# Shaping a nanobody against a bacterial GIY-YIG protein

The starting design is a 119-residue nanobody (VHH) that finds no reliable placement on its target in the models. That target is a predicted bacterial endonuclease of the GIY-YIG superfamily, or possibly one domain of it.

Target sequence: MYCRCFYVYMLTNKTNSVIYTGVTNNLVRRVFEHKRKWTKGFTEKYNVDKLVYYEVFDHIEMAIRREKQIKGYTRNKKEDLINAVNPVKEELYHNGHITKLPSQNKDTNPSLRGPSRGLSL

Starting nanobody: QVQLQESGGGLVQAGGSLRLSCAASGTLISTNSMGWYRQAPGKQREWVAGIDIGGDTNYADFVKGRFTISRDNAKNTVFLQMNSLKPEDTAVYYCNRLVVYGLGERAPWGKGTQVTVSS

Predicted structure:
């Protein structure tokens, strides 16, 4: 059984100076394609392949409208979205897996609001 | 745990108005993108409206300017103002998060609030 999910996502380059917004029905595959530069274009040319933000939807119309809405945001508004869940803009894609962003359902416990506290430091 | 309680539904004549409320507990609506959904008998639940963390709104095409989503962060409550109601708006209305964390997961659905629009 698989999720019929739709993803609106943002990629940046290494220096976080460029933001790309996209929509897909398979986030893992789409980010992998960006990192392998299989899709020629803007993200390939400017090395925009770091996944820093995503939103998950269960209706395609909602995801498409959200992606259009985010594309129209100023840089500052896009940064506000990213900063709410990933303020250090760390890579969310690792070896075919996507790091779970902080659950907004667990914001009654401060230790559960931030990114995962990894031991890889 | 997250709990969502919808209210404000009822029976109204076509052209009428209703204001739905969604009281949340176990989460802050100010840190979530929230939305309204509806389900008519024999049909799948469908998205109606959304409001993101920054307060920006979005609507399904069938709304055509008749509904307005809003929130009151101090009351931890989301609203749906429904104007110019039509019989085809008859459904149980639910609120939930728009953004699902974890593949395929959603907050537990509330009981919903029945909206019935008579001609």
């Amino acid at each position: 059984m698989y999720c019929r999910c739709f993803y609106v996502y943002m990629l940046t380059n290494k220096t976080n100076s460029v933001i790309y917004t996209g929509v897909t029905n398979n986030l893992v595959r789409r980010v992998f394609e960006h990192k392998r530069k299989w899709t020629k274009g803007f993200t390939e040319k400017y090395n925009v392949d770091k996944l820093v933000y995503y939103e998950v939807f269960d209706h395609i119309e909602m995801a498409i409208r959200r992606e259009k809405q985010i594309k129209g945001y100023t840089r500052n508004k896009k940064e506000d979205l990213i900063n709410a869940v990933n303020p250090v803009k760390e890579e969310l894609y690792h070896n075919g897996h996507i790091t779970k962003l902080p659950s907004q359902n667990k914001d009654t416990n401060p230790s559960l609001r931030g990114p995962s506290r990894g031991l890889s430091l | 745990q997250v709990q969502l309680q919808e209210s404000g539904g009822g029976l109204v004549q076509a052209g009428g108005s209703l204001r739905l409320s969604c009281a949340a507990s176990g989460t802050l609506i100010s840190t979530n993108s929230m939305g309204w959904y509806r389900q008519a008998p024999g049909k799948q639940r469908e998205w109606v409206a959304g409001i993101d963390i920054g307060g920006d709104t979005n609507y399904a095409d069938f709304v055509k300017g008749r509904f307005t989503i809003s929130r009151d962060n101090a009351k931890n409550t989301v609203f749906l103002q429904m104007n110019s109601l039509k019989p085809e708006d008859t459904a149980v209305y639910y609120c939930n998060r728009l953004v699902v964390y974890g593949l395929g997961e959603r907050a537990p659905w509330g009981k919903g609030t029945q909206v019935t629009v008579s001609s």

All structures and outcomes here come from computer predictions of the binding interface, not from measurements. Residues are numbered sequentially along each chain, without an antibody numbering scheme. Every substitution is in the binder, and each step is compared with the baseline, the best design up to that point.

## N32D+D56G

What is N32D+D56G likely to do to binding?

Likely diminish it. The pair adds a negative charge to CDR1 and removes one from CDR2. Neither design docks convincingly, so contacts cannot explain the decline. The starting design remains the baseline.

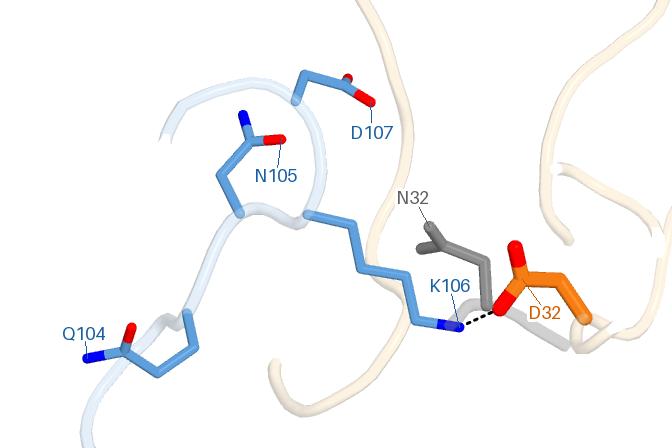
N32D with target Q104, N105, K106 and D107, showing the old side chain in gray, the new one in orange and target residues in blue. Only one of the repeated predictions is pictured each time, with dashes for its possible hydrogen bonds; the text goes by what most predictions agree on, which may be fewer bonds.

## D56E+V100P

Is D56E+V100P predicted to gain affinity?

No, predicted affinity falls, and the pair is dropped. Glutamate lengthens an acidic CDR2 side chain, while proline restricts the CDR3 backbone. With the binder's placement still uncertain, the cause is unclear.

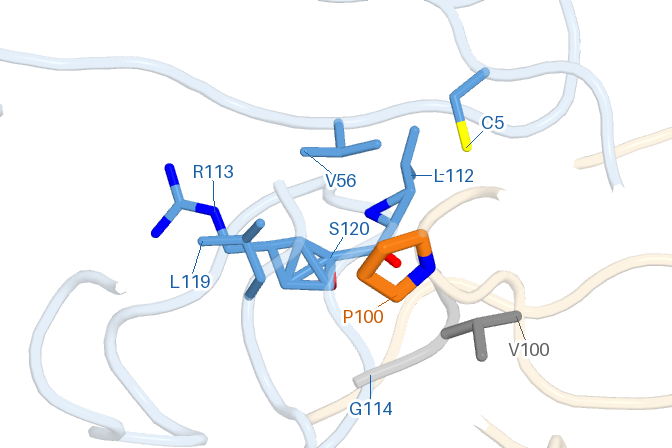
V100P, with the old binder overlaid on the new pose, alongside target C5, V56, L112 and R113.

## G54L+D56M

Would G54L+D56M likely compromise the binder's hold on the target?

Unlikely; the hold would probably tighten. The binder now settles into a defined pose, with L54 against the target's helical D80 and L81, and M56 against target loop residue Y73. These nonpolar CDR2 side chains plausibly cover a leucine and an aromatic ring better than glycine and aspartate can. Their contributions cannot be separated here, and both enter the baseline.

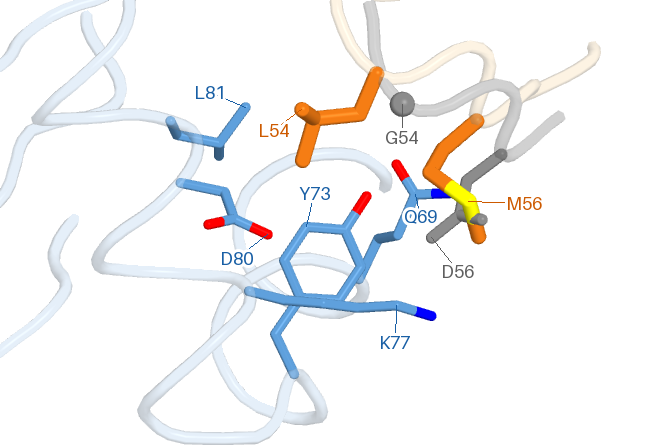
G54L+D56M with target Q69, Y73, K77, D80 and L81.

## N32Y+N58W

Does N32Y+N58W weaken the modelled interaction?

No, the modelled interaction tightens greatly. In CDR1, N32 has no lasting partner, whereas Y32 lies against target Q104 and D107 and hydrogen-bonds to the latter. In CDR2, N58 touches target R65 and hydrogen-bonds to Q69. W58 instead spreads across target F57, M62, R65 and R66, with a hydrogen bond to the M62 backbone. Its broad ring seems well suited to this patch of nonpolar groups and arginine stems.

The pose shifts too: binder I53 reaches target A84, binder Y101 reaches target Y7, and binder V99 moves from target E55 to V56. Both substitutions are carried forward.

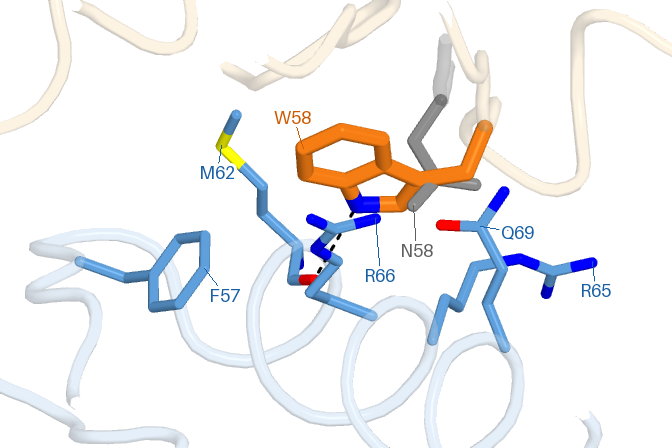
N58W with target F57, M62, R65, R66 and Q69.

## L54M+W58E

Suppose L54M+W58E were introduced. What would happen to binding?

It would probably weaken sharply. The baseline rests L54 on target D80 and L81, and W58 on the patch around target M62, but the variant has no dependable pose. Trading a large ring for a charged group seems the likelier cause, though the milder L54M is not tested alone. Neither is kept.

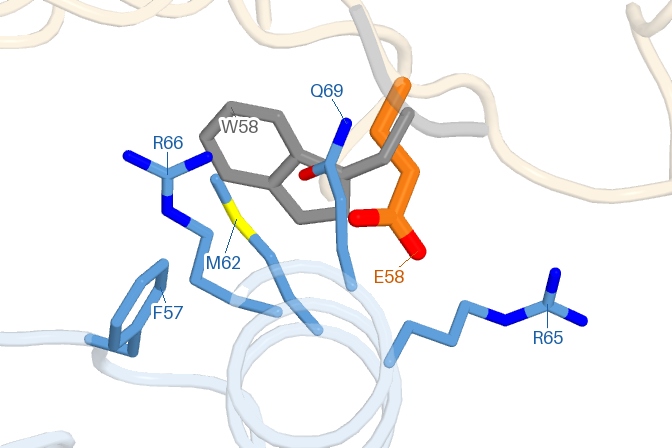
W58E with target F57, M62, R65, R66 and Q69.

## G35F+Y101F

Judge the G35F+Y101F variant: does predicted binding drop?

Yes, it is predicted to drop. In CDR1, F35 reaches target F57 and M62, where glycine only grazes M62, but binder W58 and L98 lose their contact with that methionine. In CDR3, Y101 lies against target Y7, Y54, V56 and I98, while F101 merely brushes target V56. Crowding around the methionine, loss of the tyrosine hydroxyl, or both may be responsible. The baseline stands.

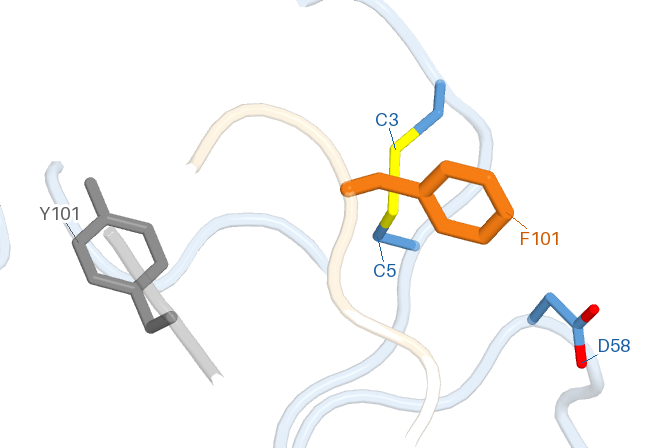
Y101F, with the old binder overlaid on the new pose, alongside target C3, C5 and D58.

## L98I+Y101N

What is L98I+Y101N likely to do to binding?

Likely almost nothing. In CDR3, I98 keeps leucine's contacts with target F57 and M62. In a shifted pose, N101 leaves target Y7, V56 and I98, sits against target Y53, Y54, V85 and L92, and hydrogen-bonds to the target backbone at V52 and Y54. Those bonds may compensate for the missing ring. The baseline is unchanged.

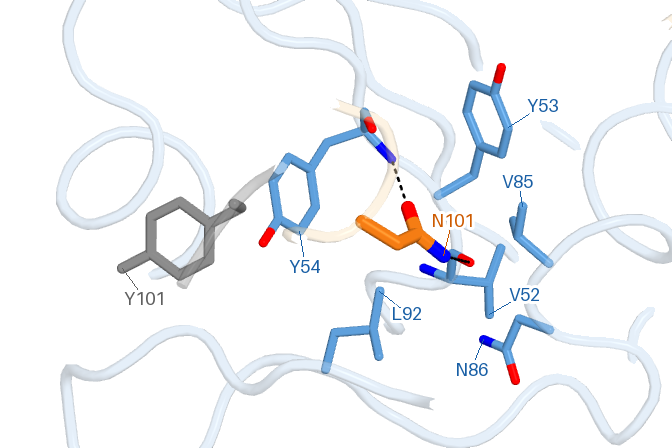
Y101N, with the old binder overlaid on the new pose, alongside target V52, Y53, Y54, V85 and L92.

## Y32R+D52G

Is Y32R+D52G expected to gain affinity?

No, predicted affinity falls steeply. In the baseline, Y32 hydrogen-bonds to target D107, and CDR2's D52 forms a salt bridge with target R66 and a hydrogen bond with target Y73. The variant cannot be placed reliably and is discarded. Glycine has no side chain to make those bonds, but losing the tyrosine may matter as well.

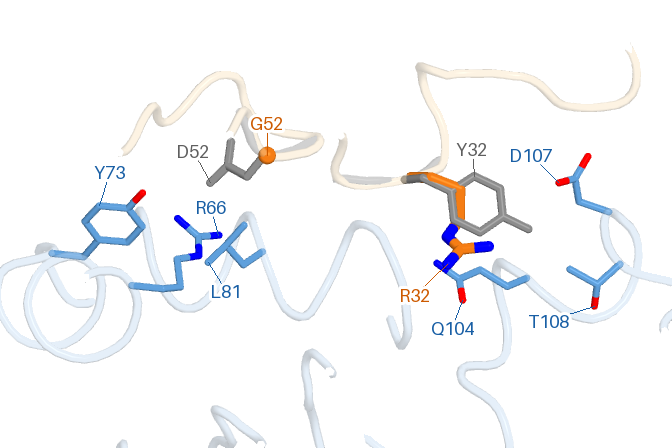
Y32R+D52G, with the variant overlaid on the earlier design's pose, alongside target R66, Y73, Q104 and D107.

## M56F+L98P

Would M56F+L98P likely loosen the binder's hold?

Unlikely; the hold probably stays about the same. F56 preserves methionine's contact with target Y73 and adds target K77. P98 gives up leucine's packing against target F57 and M62 and only skims V56. A gain may offset a loss, or both positions may simply be tolerant. The baseline keeps M56 and L98.

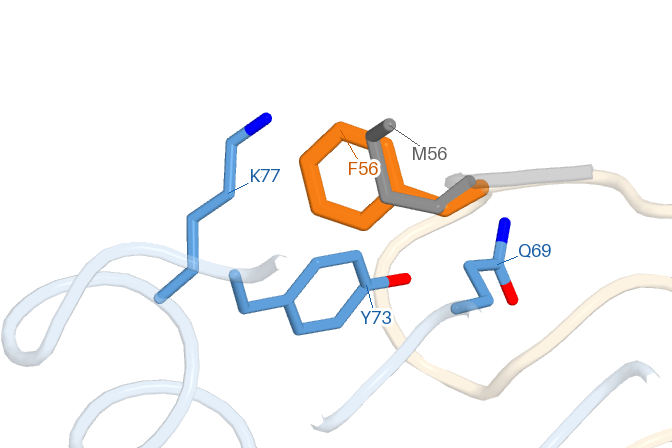
M56F with target Q69, Y73 and K77.

## D52E+Y101R

Does D52E+Y101R weaken the predicted interaction?

Yes, it is predicted to weaken greatly. E52 still touches target R66 and hydrogen-bonds to Y73, but the salt bridge is gone. R101 abandons the largely nonpolar patch around target Y54 for target Q104. As the pose shifts, binder Y37 and W58 lose target M62, and binder W47 loses target H59. Either substitution could be unsettling the wider fit, and neither is kept.

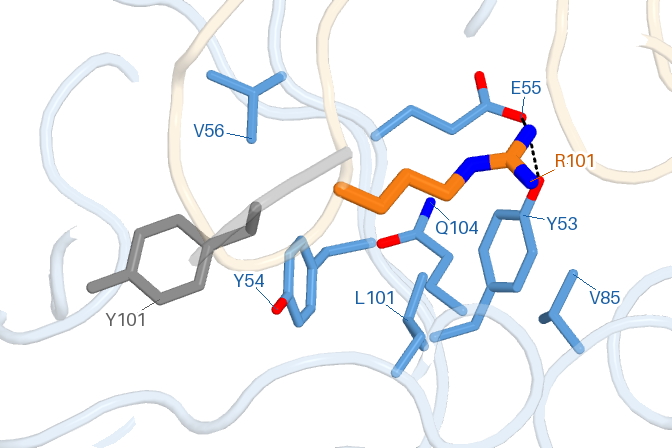
Y101R with target Y53, Y54, E55, V56 and Q104.

## Y32N+Y59W

Suppose the binder carried Y32N+Y59W. How would its binding change?

It would probably weaken. Restoring N32 forfeits the contacts with target Q104 and D107. In CDR2, W59 makes a backbone hydrogen bond with target R65, which Y59 hardly reaches, but this apparently does not compensate. The pose also moves, drawing binder Y101 away from target Y54 and I98. The baseline stays.

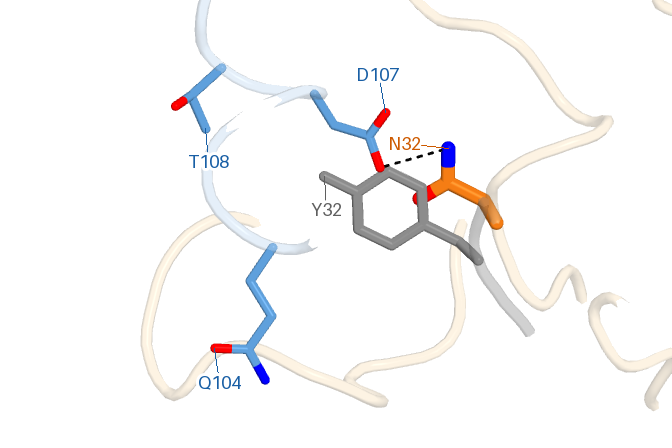
Y32N with target Q104, D107 and T108.

## W58T+L103F

Judge the W58T+L103F variant: does modelled binding fall?

Yes, modelled binding falls a long way. T58 loses tryptophan's whole patch and only grazes target Q69, while F103 in CDR3 touches target K100 just as leucine does. The pose shifts, and binder framework residues Y37 and R45 let go of target H59. These contacts point to the smaller residue at 58 as the probable cause. The pair is rejected.

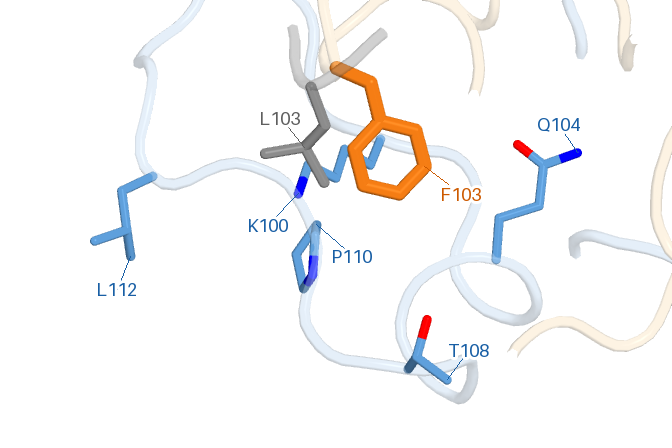
L103F with target K100, Q104, T108, P110 and L112.

## L98N+Y101R

What is L98N+Y101R likely to do to binding?

Likely reduce it. N98 still meets target F57 and M62, but R101 exchanges tyrosine's broad packing for a faint touch on target K100. Binder V99 also slips from target V56 to Q104. Arginine again seems a poor match for the tyrosine's site, although a polar residue at 98 could contribute. The baseline holds.

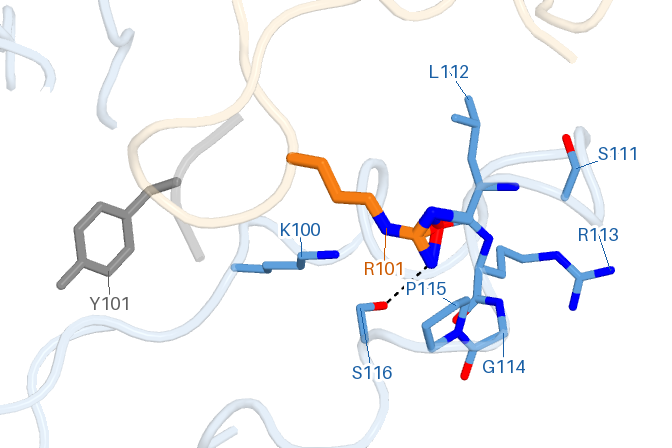
Y101R, with the old binder overlaid on the new pose, alongside target K100, S111, L112 and R113.

## T27S+L54S

Is T27S+L54S predicted to raise affinity?

No, it lowers predicted affinity. In CDR1, S27 loses only a marginal contact with target D107. S54 scarcely reaches target L81, whereas leucine rests against both D80 and L81. Serine is probably too short and polar to cover that helical surface. Neither substitution goes forward.

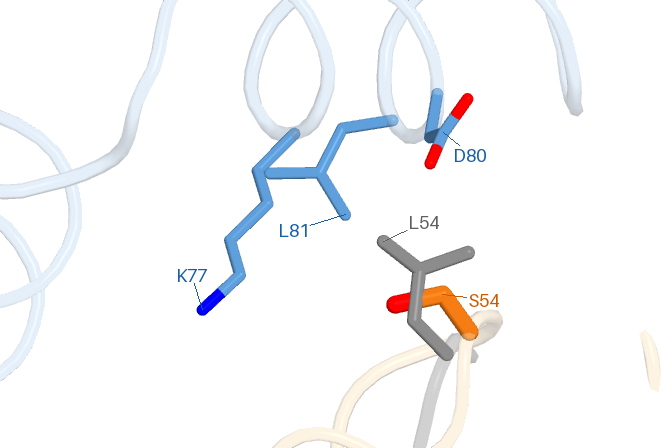
L54S with target K77, D80 and L81.

## Y32P+V100L

Would Y32P+V100L likely compromise the hold on the target?

Yes, it likely would. P32 retains none of tyrosine's contacts with target Q104 and D107, plausibly because it lacks both the reach and the hydroxyl. L100 trades valine's contact with target K100 for a light touch on V56. In the shifted pose, binder I53 loses target A84 and binder Y101 loses target Y7. The baseline is retained.

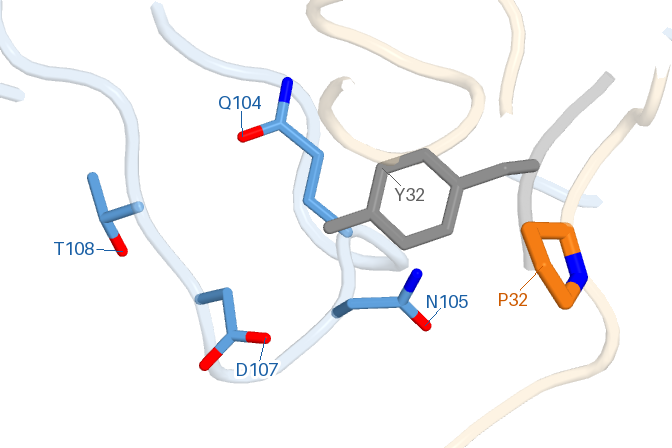
Y32P with target Q104, N105, D107 and T108.

## G50N+G104E

Does G50N+G104E weaken the computed interaction?

Yes, the computed interaction weakens. Position 50 in CDR2 just brushes target M62 in both designs, and position 104 in CDR3 has no consistent partner in either. However, binder W58 and L98 both lose target M62, suggesting an indirect cost from added bulk or reduced backbone freedom. Both glycines stay.

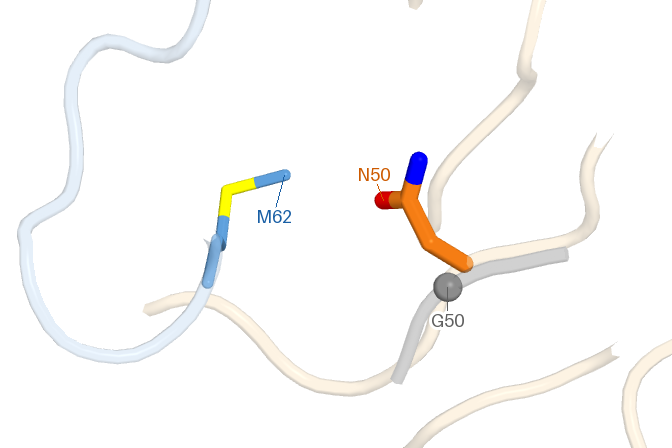
G50N with target M62.

## L28T+W58N

Suppose L28T+W58N were introduced. What would binding do?

It would probably weaken severely. Neither residue at CDR1 position 28 engages the target steadily. N58 only skims target R65, R66 and Q69, giving up tryptophan's packing and its hydrogen bond to the target backbone. Binder W47 and D61 also lose target E61. The missing tryptophan is again the most plausible explanation, and the baseline stands.

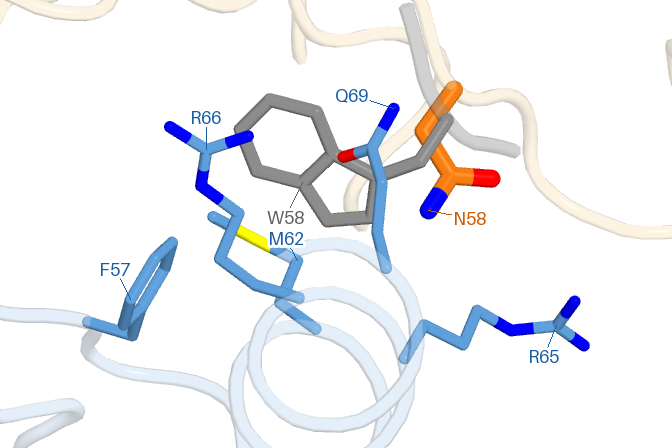
W58N with target F57, M62, R65, R66 and Q69.

## D52E+R106K

Judge the D52E+R106K variant: is binding expected to drop?

Yes, predicted binding drops sharply, although both charges are conserved. E52 keeps the salt bridge to target R66 and the hydrogen bond to Y73. In CDR3, K106 touches target D58 but lacks arginine's salt bridge. The pose shifts, separating binder I53 from target A84 and binder Y101 from target Y7 and I98. Side-chain length and shape appear to matter alongside charge. The pair is set aside.

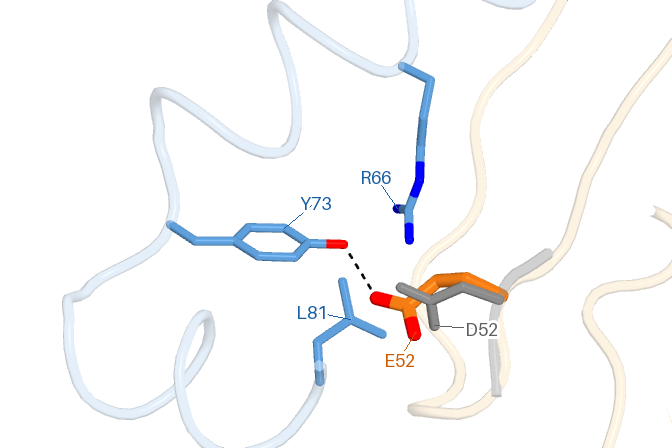
D52E with target R66, Y73 and L81.

## V99L+L103E

What is V99L+L103E likely to do to binding?

Likely enhance it. Where V99 touches only target V56, L99 lies along target V56, F57 and D58, and its backbone hydrogen-bonds to that of V56. E103 turns leucine's simple contact with target K100 into a salt bridge, and binder L98 gains target E55. A closer fit to the strand and the matched charge may both help. Both CDR3 substitutions join the baseline.

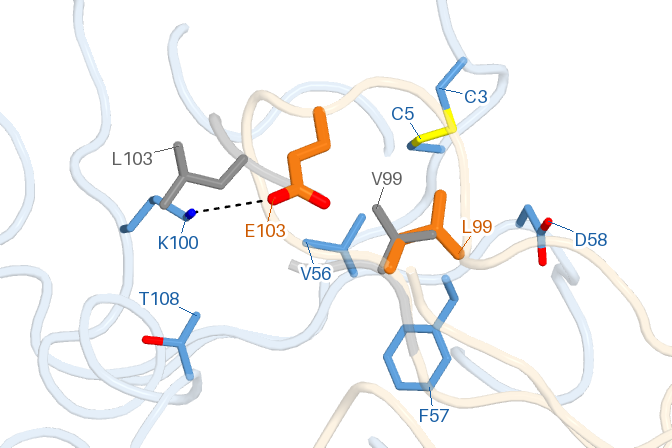
V99L+L103E with target V56, F57, D58 and K100.

## The resulting design and what the target wants

The best design overall carries N32Y+G54L+D56M+N58W+V99L+L103E. It has a confidently modelled interface and is predicted to bind far better than the start.

Final nanobody: QVQLQESGGGLVQAGGSLRLSCAASGTLISTYSMGWYRQAPGKQREWVAGIDILGMTWYADFVKGRFTISRDNAKNTVFLQMNSLKPEDTAVYYCNRLLVYGEGERAPWGKGTQVTVSS

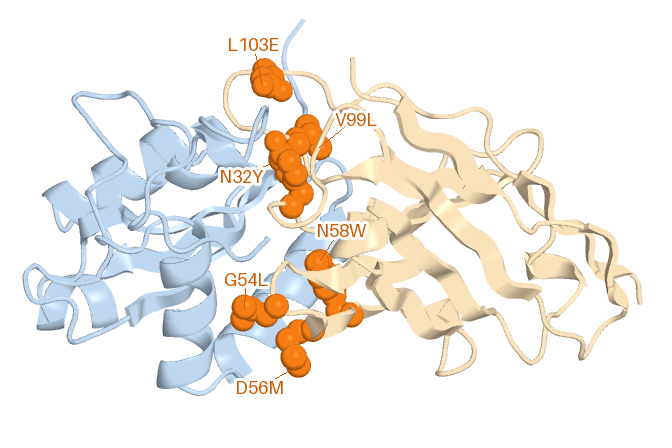
The whole final complex, with the target in pale blue, the binder in pale orange and side chains that differ from the start as orange spheres.

The predictions most clearly favor tryptophan at binder position 58, covering target F57, M62, R65 and R66. Every pair that replaces it fares far worse. Binder Y37, W47 and L98 complete the packing around target M62. The models also favor tyrosine at 32 for target Q104 and D107, leucine at 54 for target D80 and L81, and a sizeable nonpolar residue at 56 for target Y73.

In CDR3, they favor leucine at 99 along the target strand and tyrosine at 101 against target Y7, Y54, V56 and I98, though asparagine there, paired with L98I, does about as well. The preferred charges face opposite ones: binder D52 meets target R66, binder E103 meets target K100, and binder R106 meets target D58.

Because substitutions come in pairs, preferences at single positions remain inferences. With that caution, the predictions argue against removing the binder's aromatics at 32 and 58, shrinking L54, placing arginine at 101, or enlarging the glycines at 35 and 50 beside target M62. They also favor leaving D52 and R106 as they are, since a replacement with the same charge need not have the same fit.